Q: What surface does this minibinder cover on its target, an RNA 2'-phosphotransferase from unclassified Chloroflexota?

Target: MENHETAQENTGLSPRLVKLSKFLSLLLYHRSARFPIPLDEEDYANLDQVLRILKGLPNFRWAGRGDVETVVNTQGRRRFEIDNEGIRIRALRGHETPDATED

Starting binder: NEEEEEEDDDEDMEEFEEALEFFYRLERFMERLYRRELRRIRRRGGENEEEEERRLRRRYEEAMRIFERMFIMIMIYFGVAGFEDAERLLRMMQ

Modelled complex:
Amino acid sequence: MENHETAQENTGLSPRLVKLSKFLSLLLYHRSARFPIPLDEEDYANLDQVLRILKGLPNFRWAGRGDVETVVNTQGRRRFEIDNEGIRIRALRGHETPDATED
Amino acid sequence: NEEEEEEDDDEDMEEFEEALEFFYRLERFMERLYRRELRRIRRRGGENEEEEERRLRRRYEEAMRIFERMFIMIMIYFGVAGFEDAERLLRMMQ
């Protein structure tokens, strides 16, 4: 692929950033008992906690705040949202609260 | 149009997102089955209630270990992580 790939590197996510997007979905989709990250009542996680998890994984240690922001801002369909203060992140899909009345 | 590469990435992401939603929906369904059976045991009562609850909890915990393997399978199949990353994630989930 010629000059188009160079000029259009930002039109799609690199393979590395696609992996990051998938991992963020895995972290943020549900309040799973098996993969708990604290989500508040608006389904947001603390972004610094997400970055700390990434730093602890060999295949994601490269990923910093800027990479997460690129994933959030570079897609045809929005998959994530960072709040206005840049402190919290959430997935826009996958949030179903367990039915507490079954207890 | 030169948007075909982005559509392929979006399709890959959609497949991954579908797998995640299925996995979590199934896990949530299994939790409902566990809680339902626990309620049945408690309604029956009797001298064996504590033993029945222990057996149910053990079976449930064994079933949940299967979900750990499914989680790892999904990560590897979709190229998200290798076995080393998956194992570290499982330790972090403790």
């Amino acid at each position: 692929m010629e000059n188009h790939e160079t000029a259009q590197e930002n039109t799609g996510l690199s393979p590395r950033l696609v992996k990051l997007s998938k991992f963020l979905s895995l972290l943020l989709y549900h309040r799973s008992a098996r993969f708990p990250i604290p989500l508040d009542e608006e389904d947001y996680a603390n972004l610094d906690q997400v970055l700390r998890i990434l730093k602890g994984l060999p295949n994601f240690r490269w990923a910093g705040r800027g990479d997460v922001e690129t994933v959030v801002n570079t897609q045809g369909r929005r998959r994530f949202e960072i709040d206005n203060e840049g402190i919290r992140i959430r997935a826009l899909r996958g949030h179903e609260t367990p039915d507490a009345t079954e207890d | 149009n030169e948007e075909e590469e982005e559509e392929d990435d979006d399709e890959d992401m959609e497949e991954f997102e579908e797998a995640l939603e299925f996995f979590y929906r199934l896990e949530r369904f299994m939790e409902r089955l566990y809680r339902r059976e626990l309620r049945r045991i408690r309604r029956r009562g009797g001298e064996n209630e504590e033993e029945e609850e222990r057996r149910l909890r053990r079976r449930y915990e064994e079933a949940m270990r299967i979900f750990e393997r499914m989680f790892i399978m999904i990560m590897i199949y979709f190229g998200v992580a290798g076995f080393e990353d998956a194992e570290r994630l499982l330790r972090m989930m403790q």

A: It covers a hydrophobic patch around target F23, L26, Y29 and F35, bordered by basic K22, R34, R77, R79 and R93. All structures and binding effects here are computed estimates, untested by experiment.

Q: What do the binder mutations D9Q and F71L do in the first round?

A: D9 grazes target L13 and V18, while F71 rests on target L26 and F35. Predicted binding is stronger, and this becomes the reference, the design that subsequent mutations build on. Q9 packs against both target neighbours and hydrogen-bonds to the L13 backbone; L71 keeps only target L26. Glutamine's reach may help, though neither mutation is isolated.

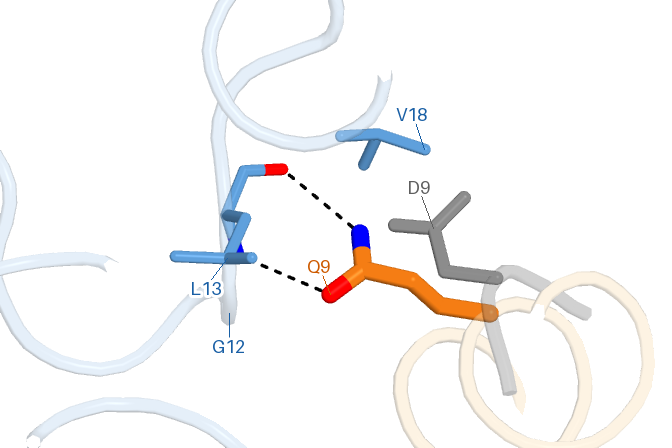
D9Q beside target G12, L13 and V18, with the old side chain gray, the new orange and target residues blue. These views use one predicted model apiece and draw its polar contacts as dashes; the text counts only contacts that most of the models share.

Q: How about F16L with F22E?

A: F16 lies against target K22; F22 has no lasting partner. Predicted affinity decreases. L16 still meets target K22 and E22 stays unengaged, but binder D12 loses its salt bridge to that lysine. The ring may help position it.

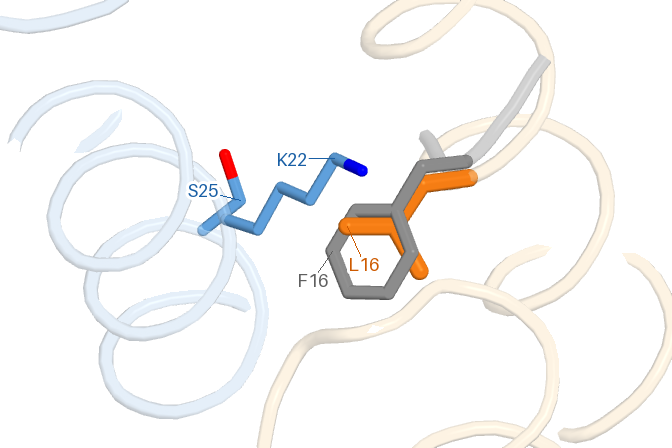
F16L with target K22 and S25.

Q: And E21K with M93P?

A: E21 contacts target Y29 and G94 and pairs with R93; M93 touches target F35 and P36. Predicted binding is essentially unchanged, so the reference stays. K21 retains only target Y29, and P93 skims target P36. New packing elsewhere may compensate.

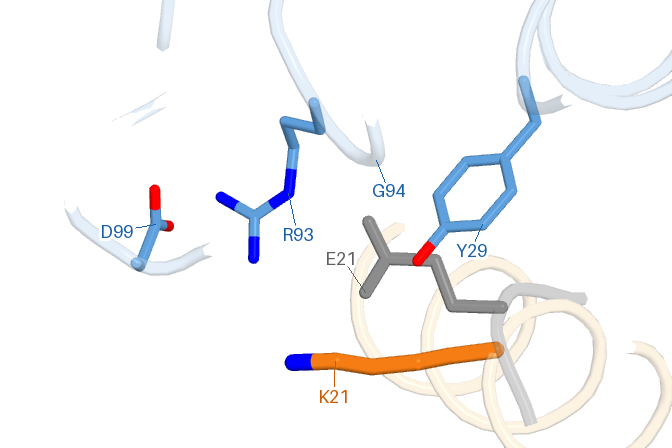
E21K with target Y29, R93 and G94.

Q: What happens with Y24A and D85Y?

A: Y24 hydrogen-bonds to the target L26 backbone and leans on Y29 and R31; D85 bonds to the target N59 backbone. The modelled interface deteriorates sharply. A24 only brushes target H30, and Y85 meets target P58 and N59 without the bond. Losing a ring and two hydrogen bonds probably outweighs that packing.

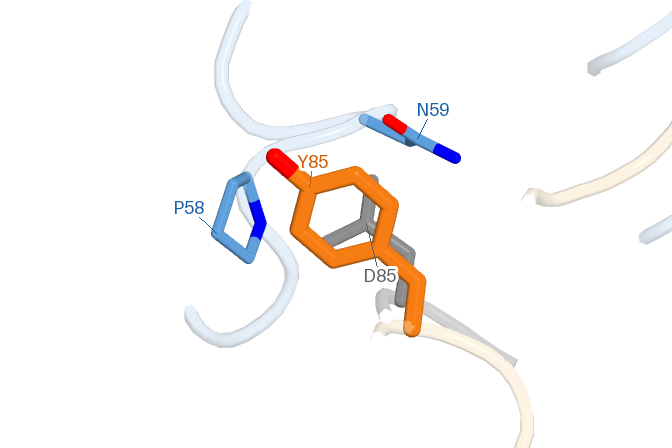
D85Y beside target P58 and N59.

Q: What about E21I and M93L?

A: E21 again engages target Y29, R93 and G94, and M93 target F35 and P36. This is a better predicted binder and becomes the reference. I21 keeps target Y29 and G94 without the salt bridge, while L93, in helix 3, reaches target F23, L27 and F35. A closer hydrophobic fit at either site could explain it.

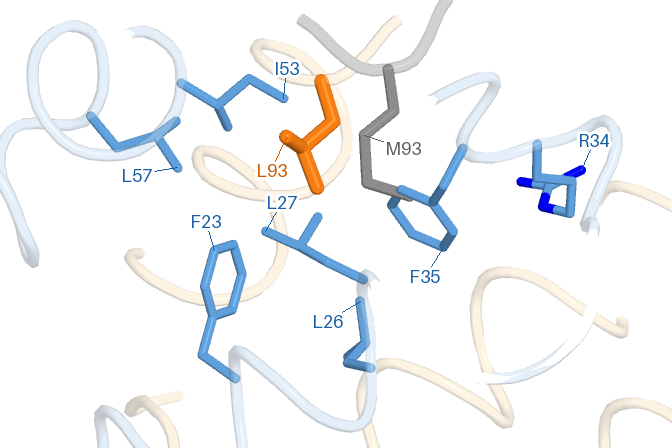
M93L among target F23, L27 and F35.

Q: How do R32Q and F78L fare?

A: R32 touches target E102; F78 holds target K22 through packing and a backbone hydrogen bond. The pair is computed to be unfavorable. Neither replacement keeps a steady contact and the binder shifts, suggesting that one or both originals help seat it.

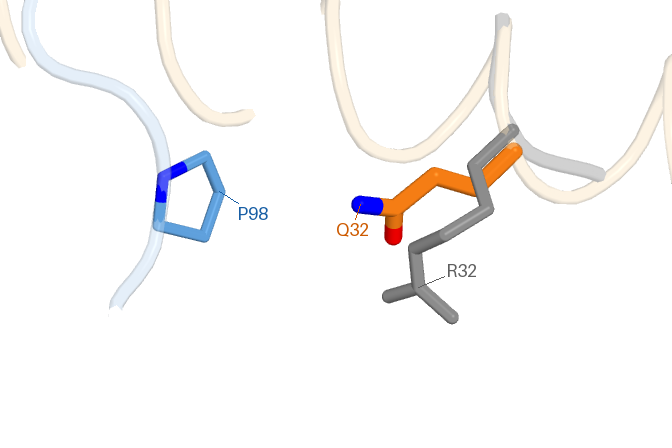
R32Q near target P98, with the old binder overlaid on the new pose.

Q: And F16T with R32Y?

A: F16 rests on target K22, and R32 on target E102. Predicted binding is much weaker. T16 still touches the lysine and Y32 finds target A100, but the pose moves and binder Y24 loses its bond to the target backbone. Threonine's small size and low helix propensity may contribute.

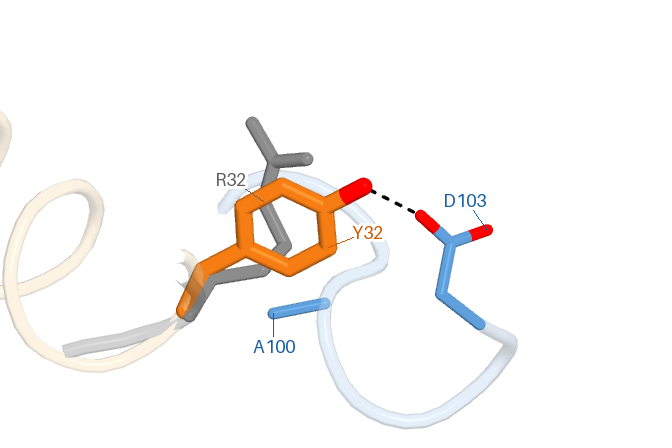
R32Y near target A100 and D103, with the old binder overlaid on the new pose.

Q: What comes of G82D and R88I?

A: G82, in a loop, has no stable partner; R88 hardly reaches target N59. The result is a poorer predicted binder. D82 hydrogen-bonds to target N59 and I88 meets target L57 and P58, gains that leave the decline unexplained. The loop may need glycine's flexibility.

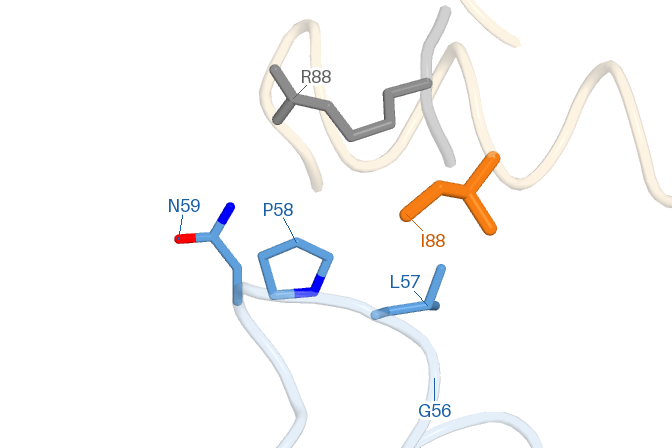
R88I beside target L57, P58 and N59.

Q: What about Q9Y with F78E?

A: Q9 engages target L13 and V18, and F78 target K22. Predicted affinity decreases greatly. Y9 packs more widely and bonds to target S21 instead of the L13 backbone. E78 trades packing and a backbone bond for a salt bridge with target K22. The original backbone bonds may matter more than their replacements.

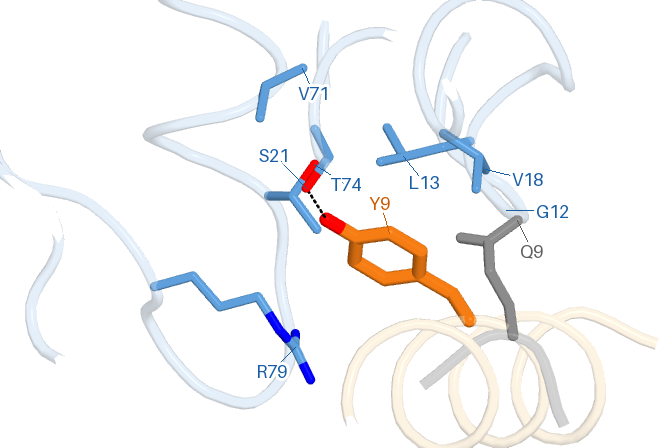
Q9Y among target L13, V18, S21 and T74.

Q: And I21S with E31R?

A: I21 sits on target Y29 and G94; E31 grazes target A33. This is computed to be strongly unfavorable. S21 keeps only target Y29, R31 is unengaged, and binder Y24 loses its hydrogen bond. Serine probably covers the target's tyrosine too poorly.

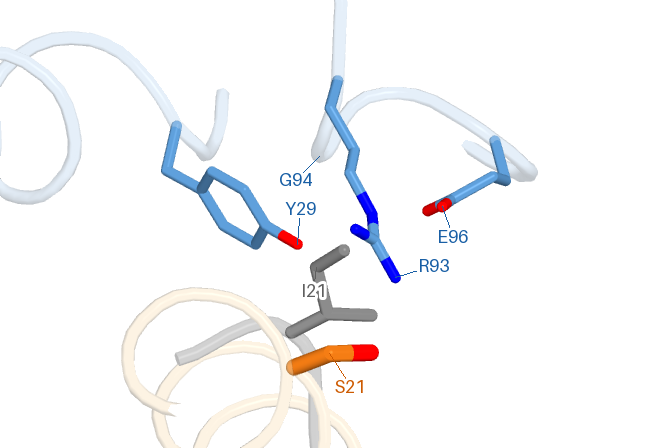
I21S with target Y29, R93 and G94.

Q: What do D10Q and M92Y do?

A: D10 makes a salt bridge and backbone hydrogen bond with target R79; M92 touches target L57 and P58. Predicted affinity holds about level, and neither is kept. Q10 hydrogen-bonds to the same arginine and Y92 covers target I53 and L57, apparently comparable exchanges.

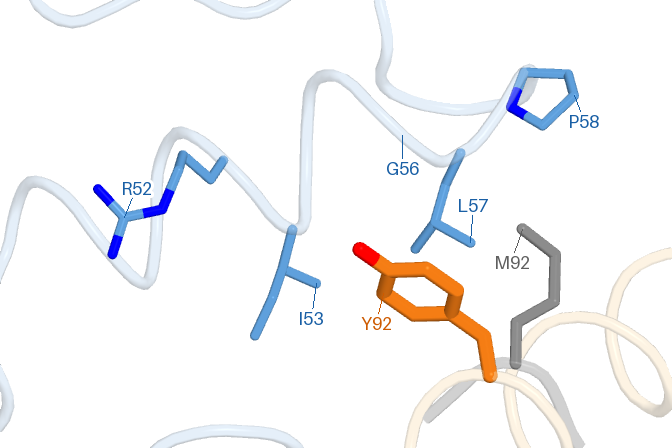
M92Y near target I53, L57 and P58.

Q: How about R32S and M75V?

A: R32 meets target E102, and M75, in helix 2, target L26. The modelled interface deteriorates. S32 loses its partner while V75 retains its own, and binder L93 leaves target L27. Shorter reach at either position may be responsible.

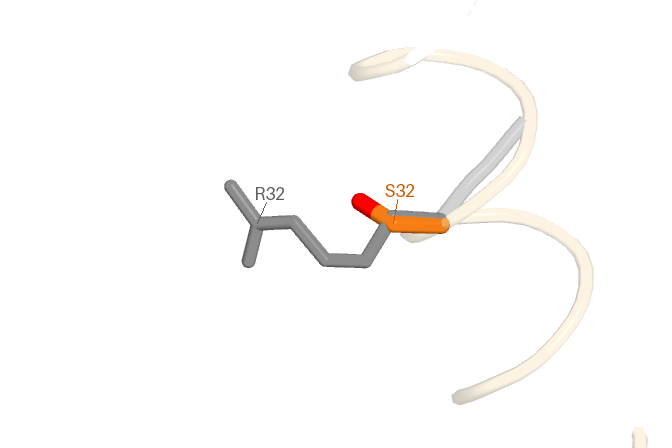
R32S, with the old binder overlaid on the new pose and no target residue close enough to draw.

Q: And D10L with F16D?

A: D10 pairs with target R79, and F16 lies along target K22. This is a far poorer predicted binder. L10 has no steady partner, and although D16 forms a salt bridge with target K22, binder D12 loses its own and the pose shifts. Charge seems a poor substitute for the ring, though losing the arginine contact could also matter.

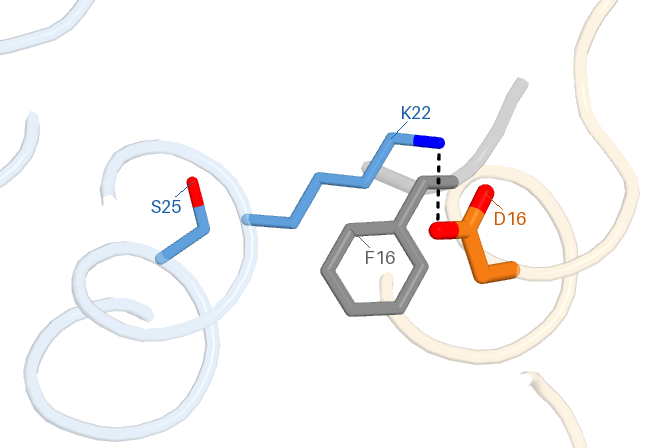
F16D with target K22 and S25.

Q: What follows from D10E and E68R?

A: D10 and E68 form salt bridges with target R79 and R34, respectively. Predicted binding scarcely changes, and the reference stands. E10 preserves its bridge, while R68 only brushes its partner, suggesting that the second bridge is dispensable.

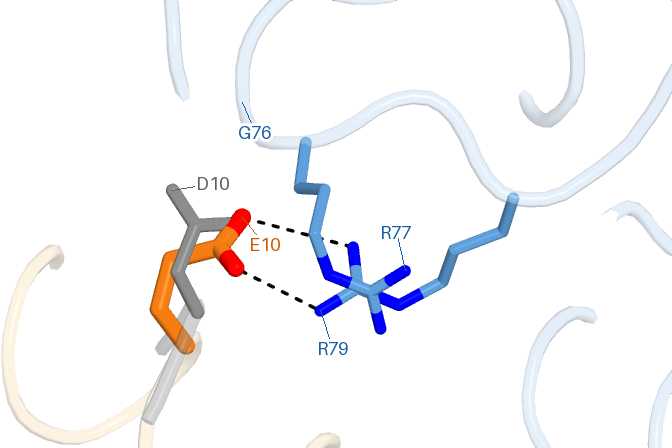
D10E beside target R77 and R79.

Q: What about E27V with L89F?

A: E27 pairs with target R34; L89 touches target L57, N59 and F60. The pair is computed to be roughly neutral and is not retained. V27 finds target F35, and F89 reaches target F23, L26, L27 and I53. Binder D10 loses its bonds to target R79, perhaps cancelling the hydrophobic gain.

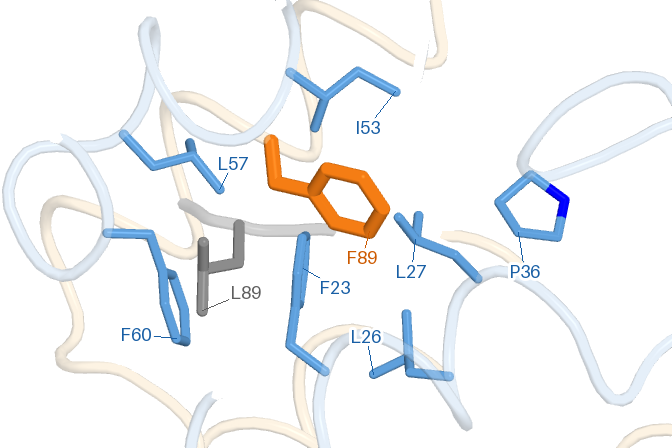
L89F among target F23, L26, L27 and I53.

Q: And E27I with M64S?

A: E27 has its salt bridge to target R34, which M64 only skims. Predicted binding is weaker. I27 grazes target S32, and S64 remains marginal. The bridge may be missed here because, unlike in the previous round, position 27 gains no real packing in return.

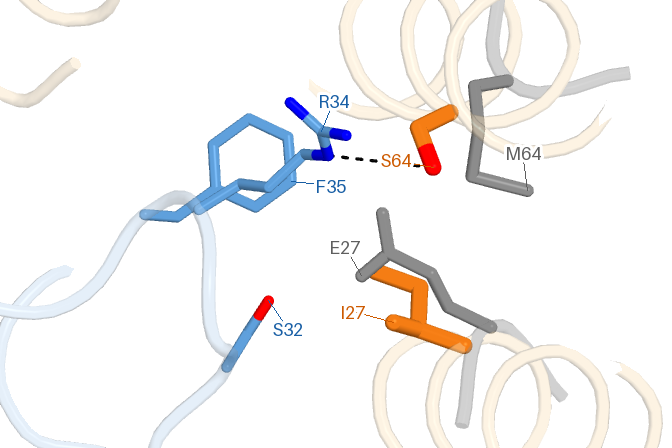
E27I and M64S near target S32, R34 and F35.

Q: How do M13F and V80L fare?

A: M13 contacts target L13, V18 and R79; V80, in a loop, contacts target K22. Predicted affinity decreases. F13 adds target S21 and K22, and L80 adds target K19 and F23, but binder D10 loses its backbone bond to target R79. The extra bulk may crowd this area.

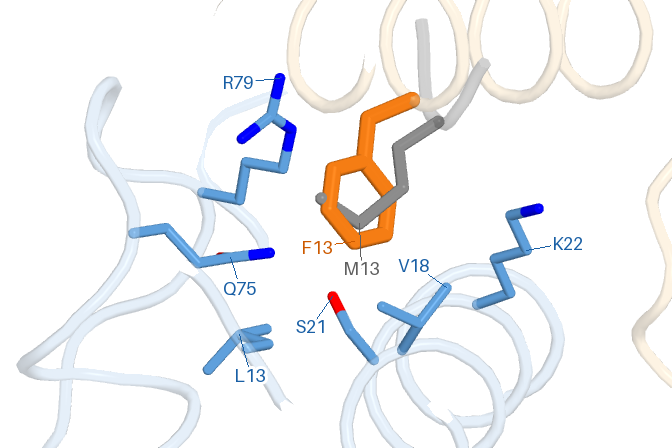
M13F among target L13, V18, S21, K22 and R79.

Q: Which design is best overall?

A: The round-five reference, carrying D9Q, E21I, F71L and M93L, is a far better predicted binder than the start, with a confidently modelled interface.

Its sequence: NEEEEEEDQDEDMEEFEEALIFFYRLERFMERLYRRELRRIRRRGGENEEEEERRLRRRYEEAMRIFERMLIMIMIYFGVAGFEDAERLLRMLQ

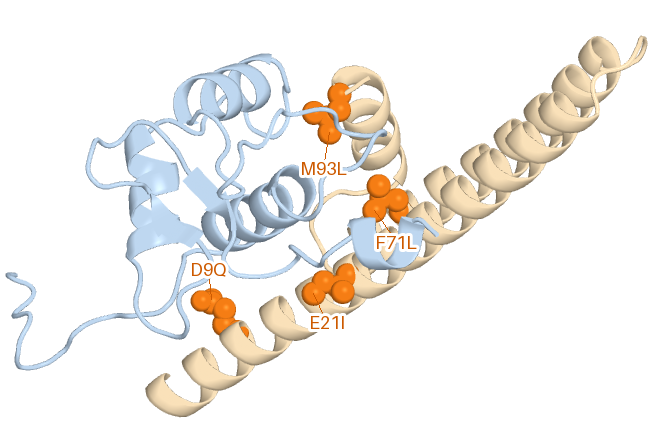
The final complex, with the target pale blue, the binder pale orange and side chains changed from the start as orange spheres.

Q: What does this target want from a binder?

A: The predictions favor a first helix that meets the target's basic rim with acidic D10, D12, E14 and E17, although position 10 also tolerates glutamate or glutamine. They favor binder Q9 and Y24 bonding to the target backbone, aromatic F16 and F78 against target K22, and a long R32 reaching target E102. The hydrophobic patch suits nonpolar side chains: binder L20 and I21 on target Y29, M75 on target L26, and L93 on target F23, L27 and F35.

Because mutations come in pairs, individual preferences remain inferences. Still, the predictions argue against shrinking binder positions 16, 21, 24 or 78, swapping the rings beside target K22 for acids, or adding bulk at the expense of backbone hydrogen bonds.